A methionine on a short helix marks the middle of this site, with a loop carrying two aspartates just before it. The target is a DUF3052 domain-containing protein from Methanomassiliicoccales, possibly one domain of a larger chain, and the binder is a nanobody.

Target: MARIGSKKSLVAKLGIKEGQRIRIINAPSKYDMALGRLPKNVVEAGNGDSELDFIQLFTSSEDELRKEFPKLMRTLKKDGIIWISYPRTSSKIDSDLTGVMVREVGTGHGMAEVKISSLDEDWAGIKFVNKKKELD

Starting nanobody: EVQLVESGGGLVQAGGSLRLFCAASGFTVSSYAMAWLRQAPGKRREWVALILVRGITKYADSVKDRFTISRDNAKNTVSLQMNSLKPEDTAIYFCAREKIGYFDLWGQGTQVTVSS

Every structure here is modelled, so each effect on binding is a prediction, not a measurement. Numbering runs sequentially along each chain, without an antibody scheme. Each swap is in the nanobody, and each mutant is compared with the baseline, the best design so far.

## Mutant 1

Q: What happens with L52G in CDR2 and Y102D in CDR3?

A: The pair is predicted to impair binding sharply. Leu52 rests against target Asp96 and Thr98, and Tyr102 against target Arg103 and Ile116. Both swaps remove bulk, and the mutant has no reliable pose. Either could be responsible.

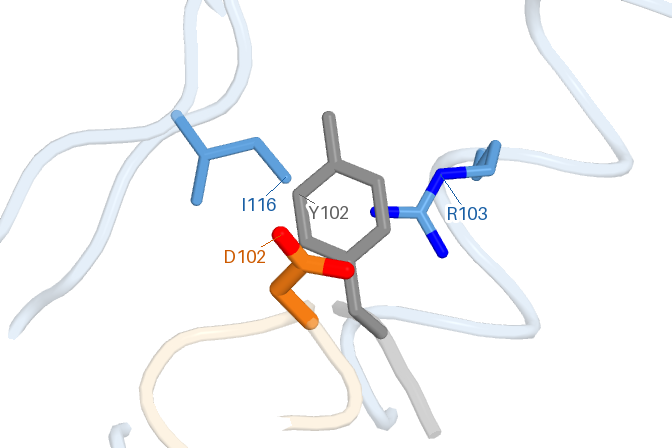
Y102D beside target Arg103 and Ile116, with the old side chain gray, the new one orange and target residues blue. Dashes in these pictures mark polar contacts in a single prediction; the description keeps to bonds found in a majority of the models.

## Mutant 2

Q: What does A33Q do in CDR1?

A: It is predicted to impair binding severely. Ala33 only grazes target Thr89 and Thr98. Glutamine is longer and polar, but with no dependable model of the complex, the contacts cannot explain the loss.

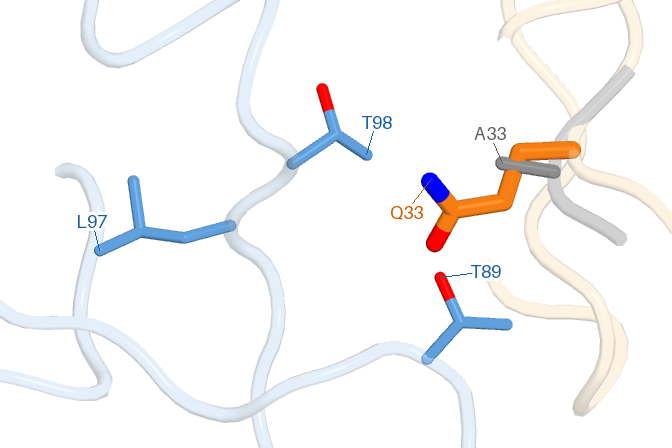
A33Q near target Thr89, Leu97 and Thr98.

## Mutant 3

Q: How do L50Y in CDR2 and Y102F in CDR3 fare?

A: Predicted binding is about unchanged. Tyr50 keeps leucine's contact with target Met101 and adds packing and a hydrogen bond to target Thr98, while framework Trp47 also reaches that methionine. Phe102 still lies against target Arg103 and Ile116, suggesting the ring can do this without its hydroxyl. Neither swap is kept.

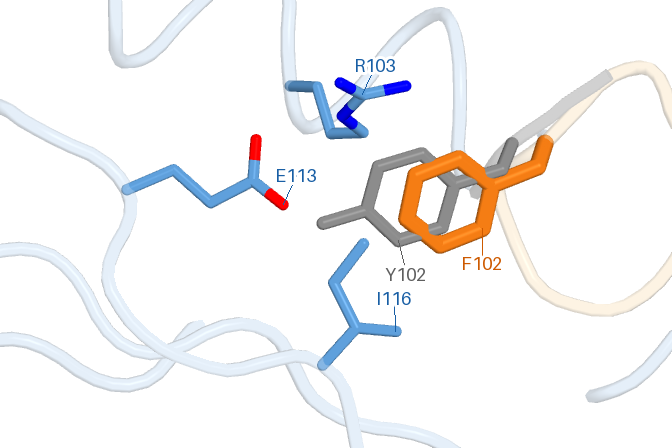
Y102F with target Arg103, Glu113 and Ile116.

## Mutant 4

Q: What follows from R54I in CDR2?

A: The swap is predicted to impair binding greatly. Arg54 forms a salt bridge with target Asp94, and the isoleucine mutant cannot be placed with confidence. A branched hydrocarbon probably makes a poor partner for this polar loop.

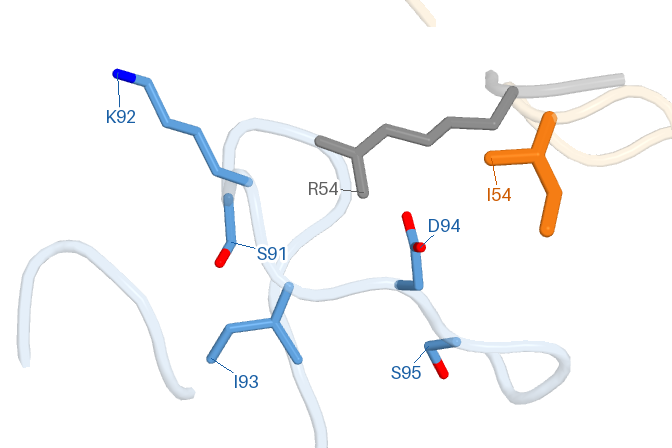
R54I beside the target loop from Ser91 to Ser95.

## Mutant 5

Q: What about A33S in CDR1 with R54Y in CDR2?

A: Together they are predicted to impair binding, and the pose is uncertain. Serine adds a hydroxyl where alanine brushes target Thr89 and Thr98. Tyrosine cannot supply arginine's salt bridge to target Asp94, a plausible cause given mutant 4, though the swaps are not separated.

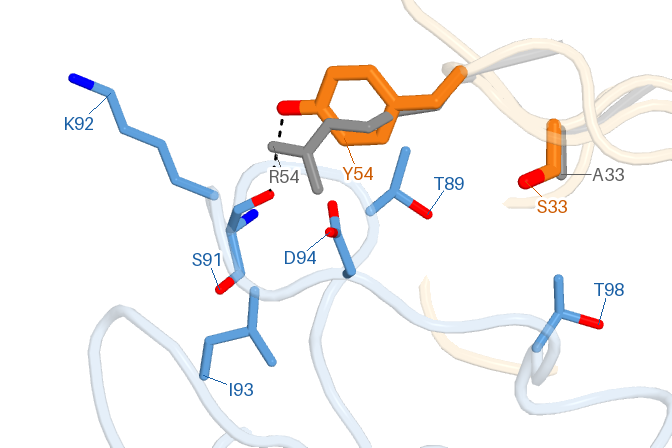
R54Y and A33S with target Thr89, Asp94 and Thr98.

## Mutant 6

Q: How does L52N in CDR2 combine with G101R in CDR3?

A: The combination is predicted to impair binding badly. Asparagine puts a polar group where Leu52 meets target Asp96 and Thr98. Gly101 hydrogen-bonds through its backbone to target Arg103, and an arginine there may be too bulky. No trustworthy pose emerges to check either idea.

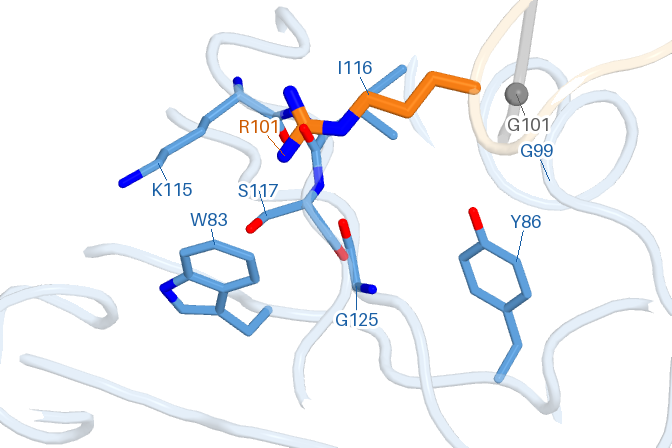
G101R laid onto the earlier design's pose, near target Tyr86, Gly99 and Ile116.

## Mutant 7

Q: What does R54K do in CDR2?

A: Predicted binding stays about level. Lysine preserves the salt bridge to target Asp94 and adds a hydrogen bond to the backbone of target Lys92. Either long, positive side chain seems to suit this loop. The baseline keeps arginine.

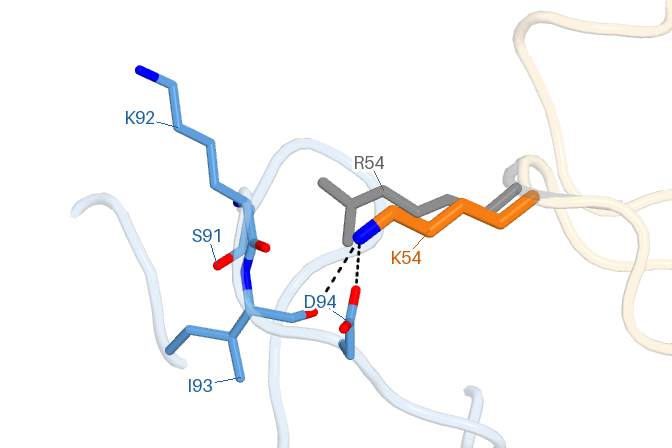
R54K with target Ser91, Lys92, Ile93 and Asp94.

## Mutant 8

Q: What is the effect of I100G in CDR3?

A: It is predicted to make little difference. Ile100 leans on target Ala124, whereas glycine just skims target Ile116. The isoleucine apparently contributes little, but it stays in the baseline.

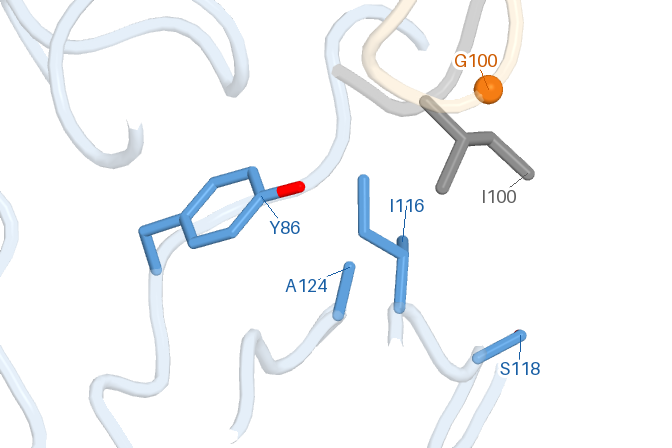
I100G near target Ile116, Ser118 and Ala124.

## Mutant 9

Q: How do E98G and Y102L fare in CDR3?

A: They are predicted to impair binding heavily, leaving no convincing pose. Glu98 hydrogen-bonds to target Thr98 and the backbone of target Gly99 and Val100, and also touches that valine. Glycine has no side chain for this, while Leu102 gives up the ring against target Arg103 and Ile116. Both losses could matter.

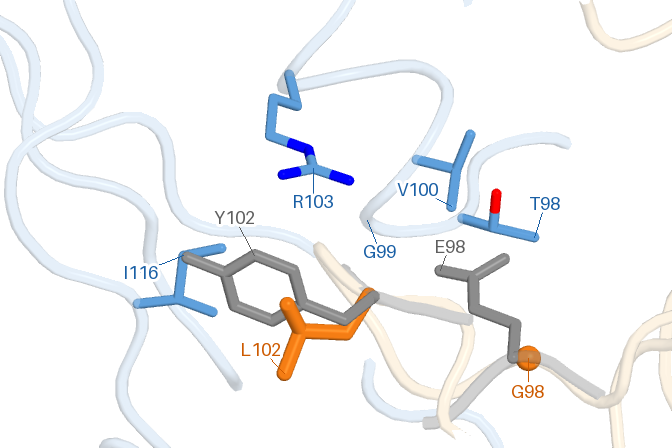
E98G and Y102L laid onto the earlier design's pose, with target Thr98, Gly99, Val100, Arg103 and Ile116.

## Mutant 10

Q: What happens with A33Q in CDR1 and G101A in CDR3?

A: This pair is predicted to improve binding, and both swaps enter the baseline. Gln33 settles against target Thr98. Ala101 retains the backbone hydrogen bond to target Arg103 and adds contact with target Gly99, whose lack of a side chain may leave room for a methyl group.

Only G101A separates this design from mutant 2, so alanine makes the difference when Gln33 is present, perhaps by steadying CDR3. Its effect alone is untested.

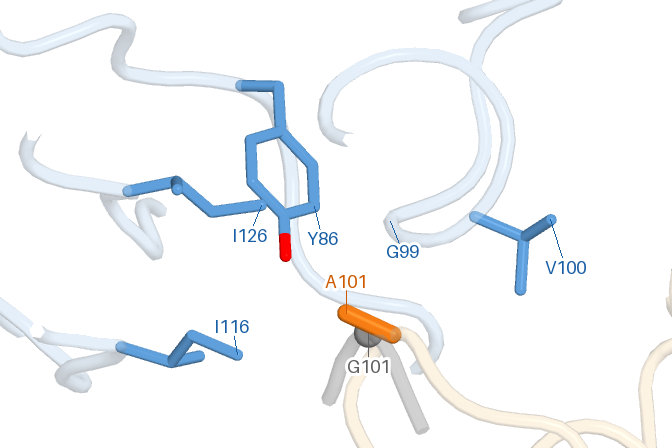
G101A with target Tyr86, Gly99, Val100, Ile116 and Ile126.

## Mutant 11

Q: What does E98D do in CDR3?

A: It is predicted to impair binding sharply, and the pose becomes unreliable. Aspartate keeps the charge but is one carbon shorter. Glutamate probably needs its full reach to bond with target Thr98 and the backbone of target Gly99 and Val100, where a helix begins and free amide groups welcome a carboxylate.

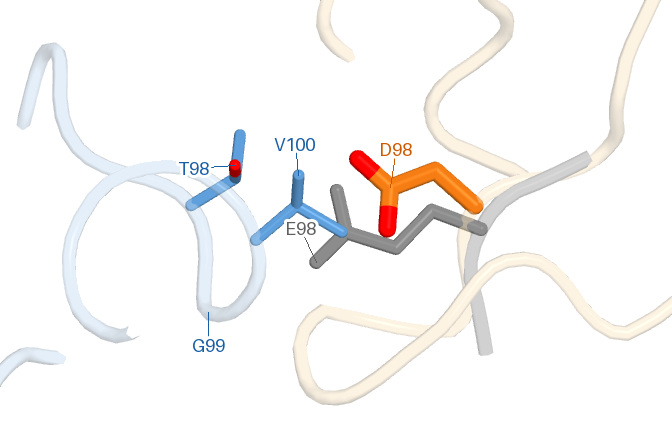
E98D laid onto the earlier design's pose, beside target Thr98, Gly99 and Val100.

## Mutant 12

Q: What comes of L52N in CDR2 with I100W in CDR3?

A: The two are predicted to impair binding. Asn52 trades leucine's packing against target Asp96 and Thr98 for a hydrogen bond to the backbone of target Ser95, and Arg54 loses a bond it now makes to the backbone of target Lys92. Trp100 covers target Ile116, Ser117 and Ser118, where isoleucine in this baseline only brushes Ile116. Losing leucine may outweigh that added surface, but neither swap is tested alone.

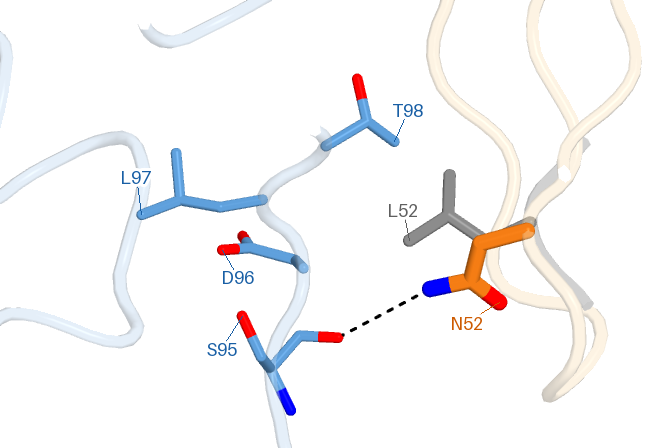
L52N with target Ser95, Asp96, Leu97 and Thr98.

## Mutant 13

Q: How do A101P and F103I fare in CDR3?

A: They are predicted to impair binding severely, with no credible pose. Ala101 touches target Gly99 and bonds through its backbone to target Arg103; proline constrains that backbone and removes its amide hydrogen. Isoleucine replaces the Phe103 ring lying against target Val100. Either could upset the fit.

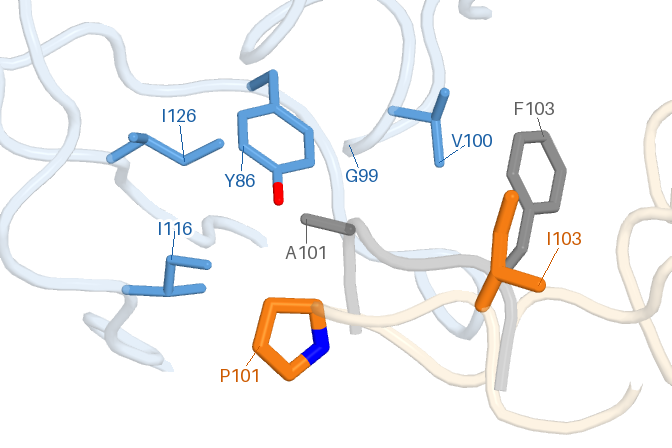
A101P and F103I laid onto the earlier design's pose, near target Tyr86, Gly99 and Val100.

## Mutant 14

Q: What does I56Y do in CDR2?

A: It is predicted to improve binding and joins the baseline. Ile56 contacts only target Asp96, while tyrosine spans target Asp94, Ser95 and Asp96 and hydrogen-bonds to Asp94. A broad ring with a polar tip seems well matched to this acidic stretch.

Nearby, Arg54 gives up its salt bridge to target Asp94 and its bond to the backbone of target Lys92, gaining one to the backbone of target Arg88. The binder's Lys58 adds packing against target Glu62.

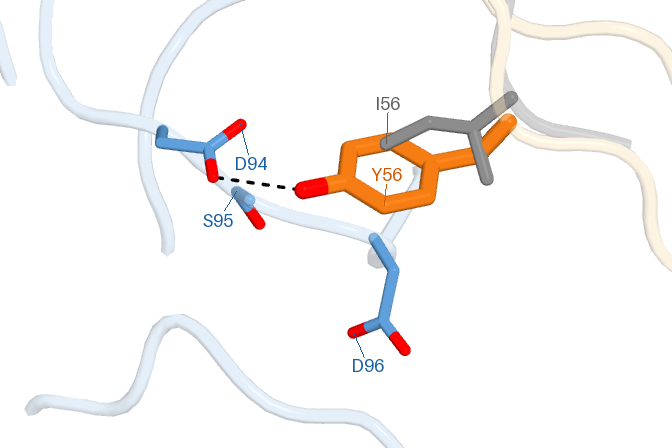
I56Y along target Asp94, Ser95 and Asp96.

## Mutant 15

Q: What is the effect of Q33Y in CDR1?

A: The swap is predicted to impair binding greatly. In this baseline, Gln33 touches target Thr98 and hydrogen-bonds to target Thr89. Tyrosine touches both but loses the bond. Although Ala101 gains contact with target Arg103, Val53 leaves target Thr89, and Arg54 loses bonds to the backbone of target Arg88 and Ile93. The ring may be nudging CDR2 away.

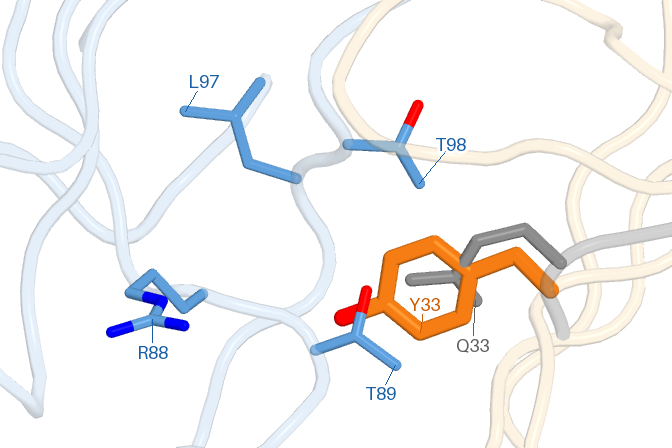
Q33Y with target Arg88, Thr89, Leu97 and Thr98.

## Mutant 16

Q: What does R54K do in CDR2 with Tyr56 present?

A: Here it is predicted to improve binding, and it is kept. Arg54 hydrogen-bonds to the backbone of target Arg88, Ser91 and Ile93. Lysine retains only the Ser91 bond and lies against target Asp94. The contacts do not readily explain the gain, but the neutral result in mutant 7 suggests that it depends on the swaps made since.

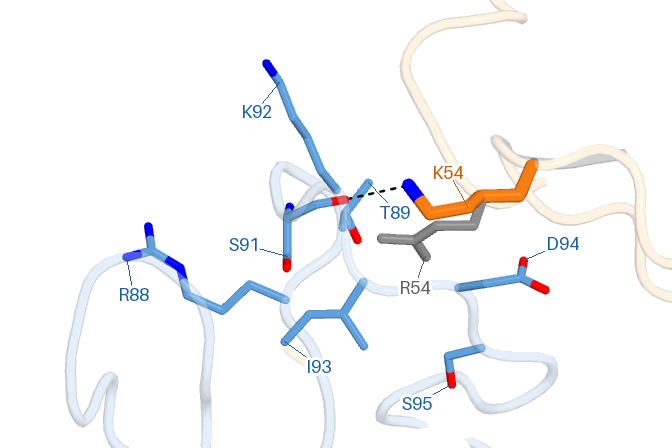
R54K beside target Arg88, Ser91, Ile93 and Asp94.

## What the target wants

The best design carries A33Q, R54K, I56Y and G101A. It has a confidently modelled interface and is predicted to bind far better than the start.

Final nanobody: EVQLVESGGGLVQAGGSLRLFCAASGFTVSSYQMAWLRQAPGKRREWVALILVKGYTKYADSVKDRFTISRDNAKNTVSLQMNSLKPEDTAIYFCAREKIAYFDLWGQGTQVTVSS

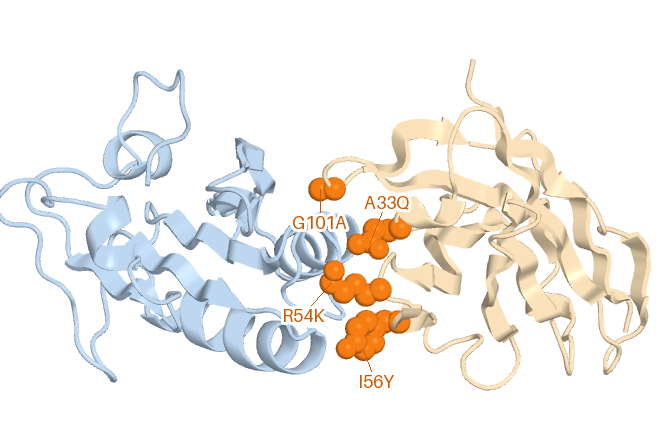
The final complex, with the target pale blue, the binder pale orange and side chains that differ from the start as orange spheres.

Along the target's acidic loop, the predictions favor tyrosine at binder position 56, leucine at 52 and a long, positive side chain at 54, preferably lysine in the final setting. The binder's Lys58, never varied, forms salt bridges with target Glu62 and Asp96.

At the helix, they favor glutamate at binder position 98 and a small residue at 101, with Ala101 and Gln33 adopted together. Aromatic rings at binder positions 102 and 103 cover target Arg103, Ile116 and Val100, though their replacements come only in pairs of swaps. Leu50 meets target Met101, framework Trp47 bonds to target Glu104, and binder position 100 seems to need little side chain.

The predictions argue against shortening Glu98, putting isoleucine at 54 or tyrosine at 33, and introducing Gln33 while Gly101 remains. Arginine or proline at 101 and glycine or asparagine at 52 are also suspect, on evidence from double mutants alone.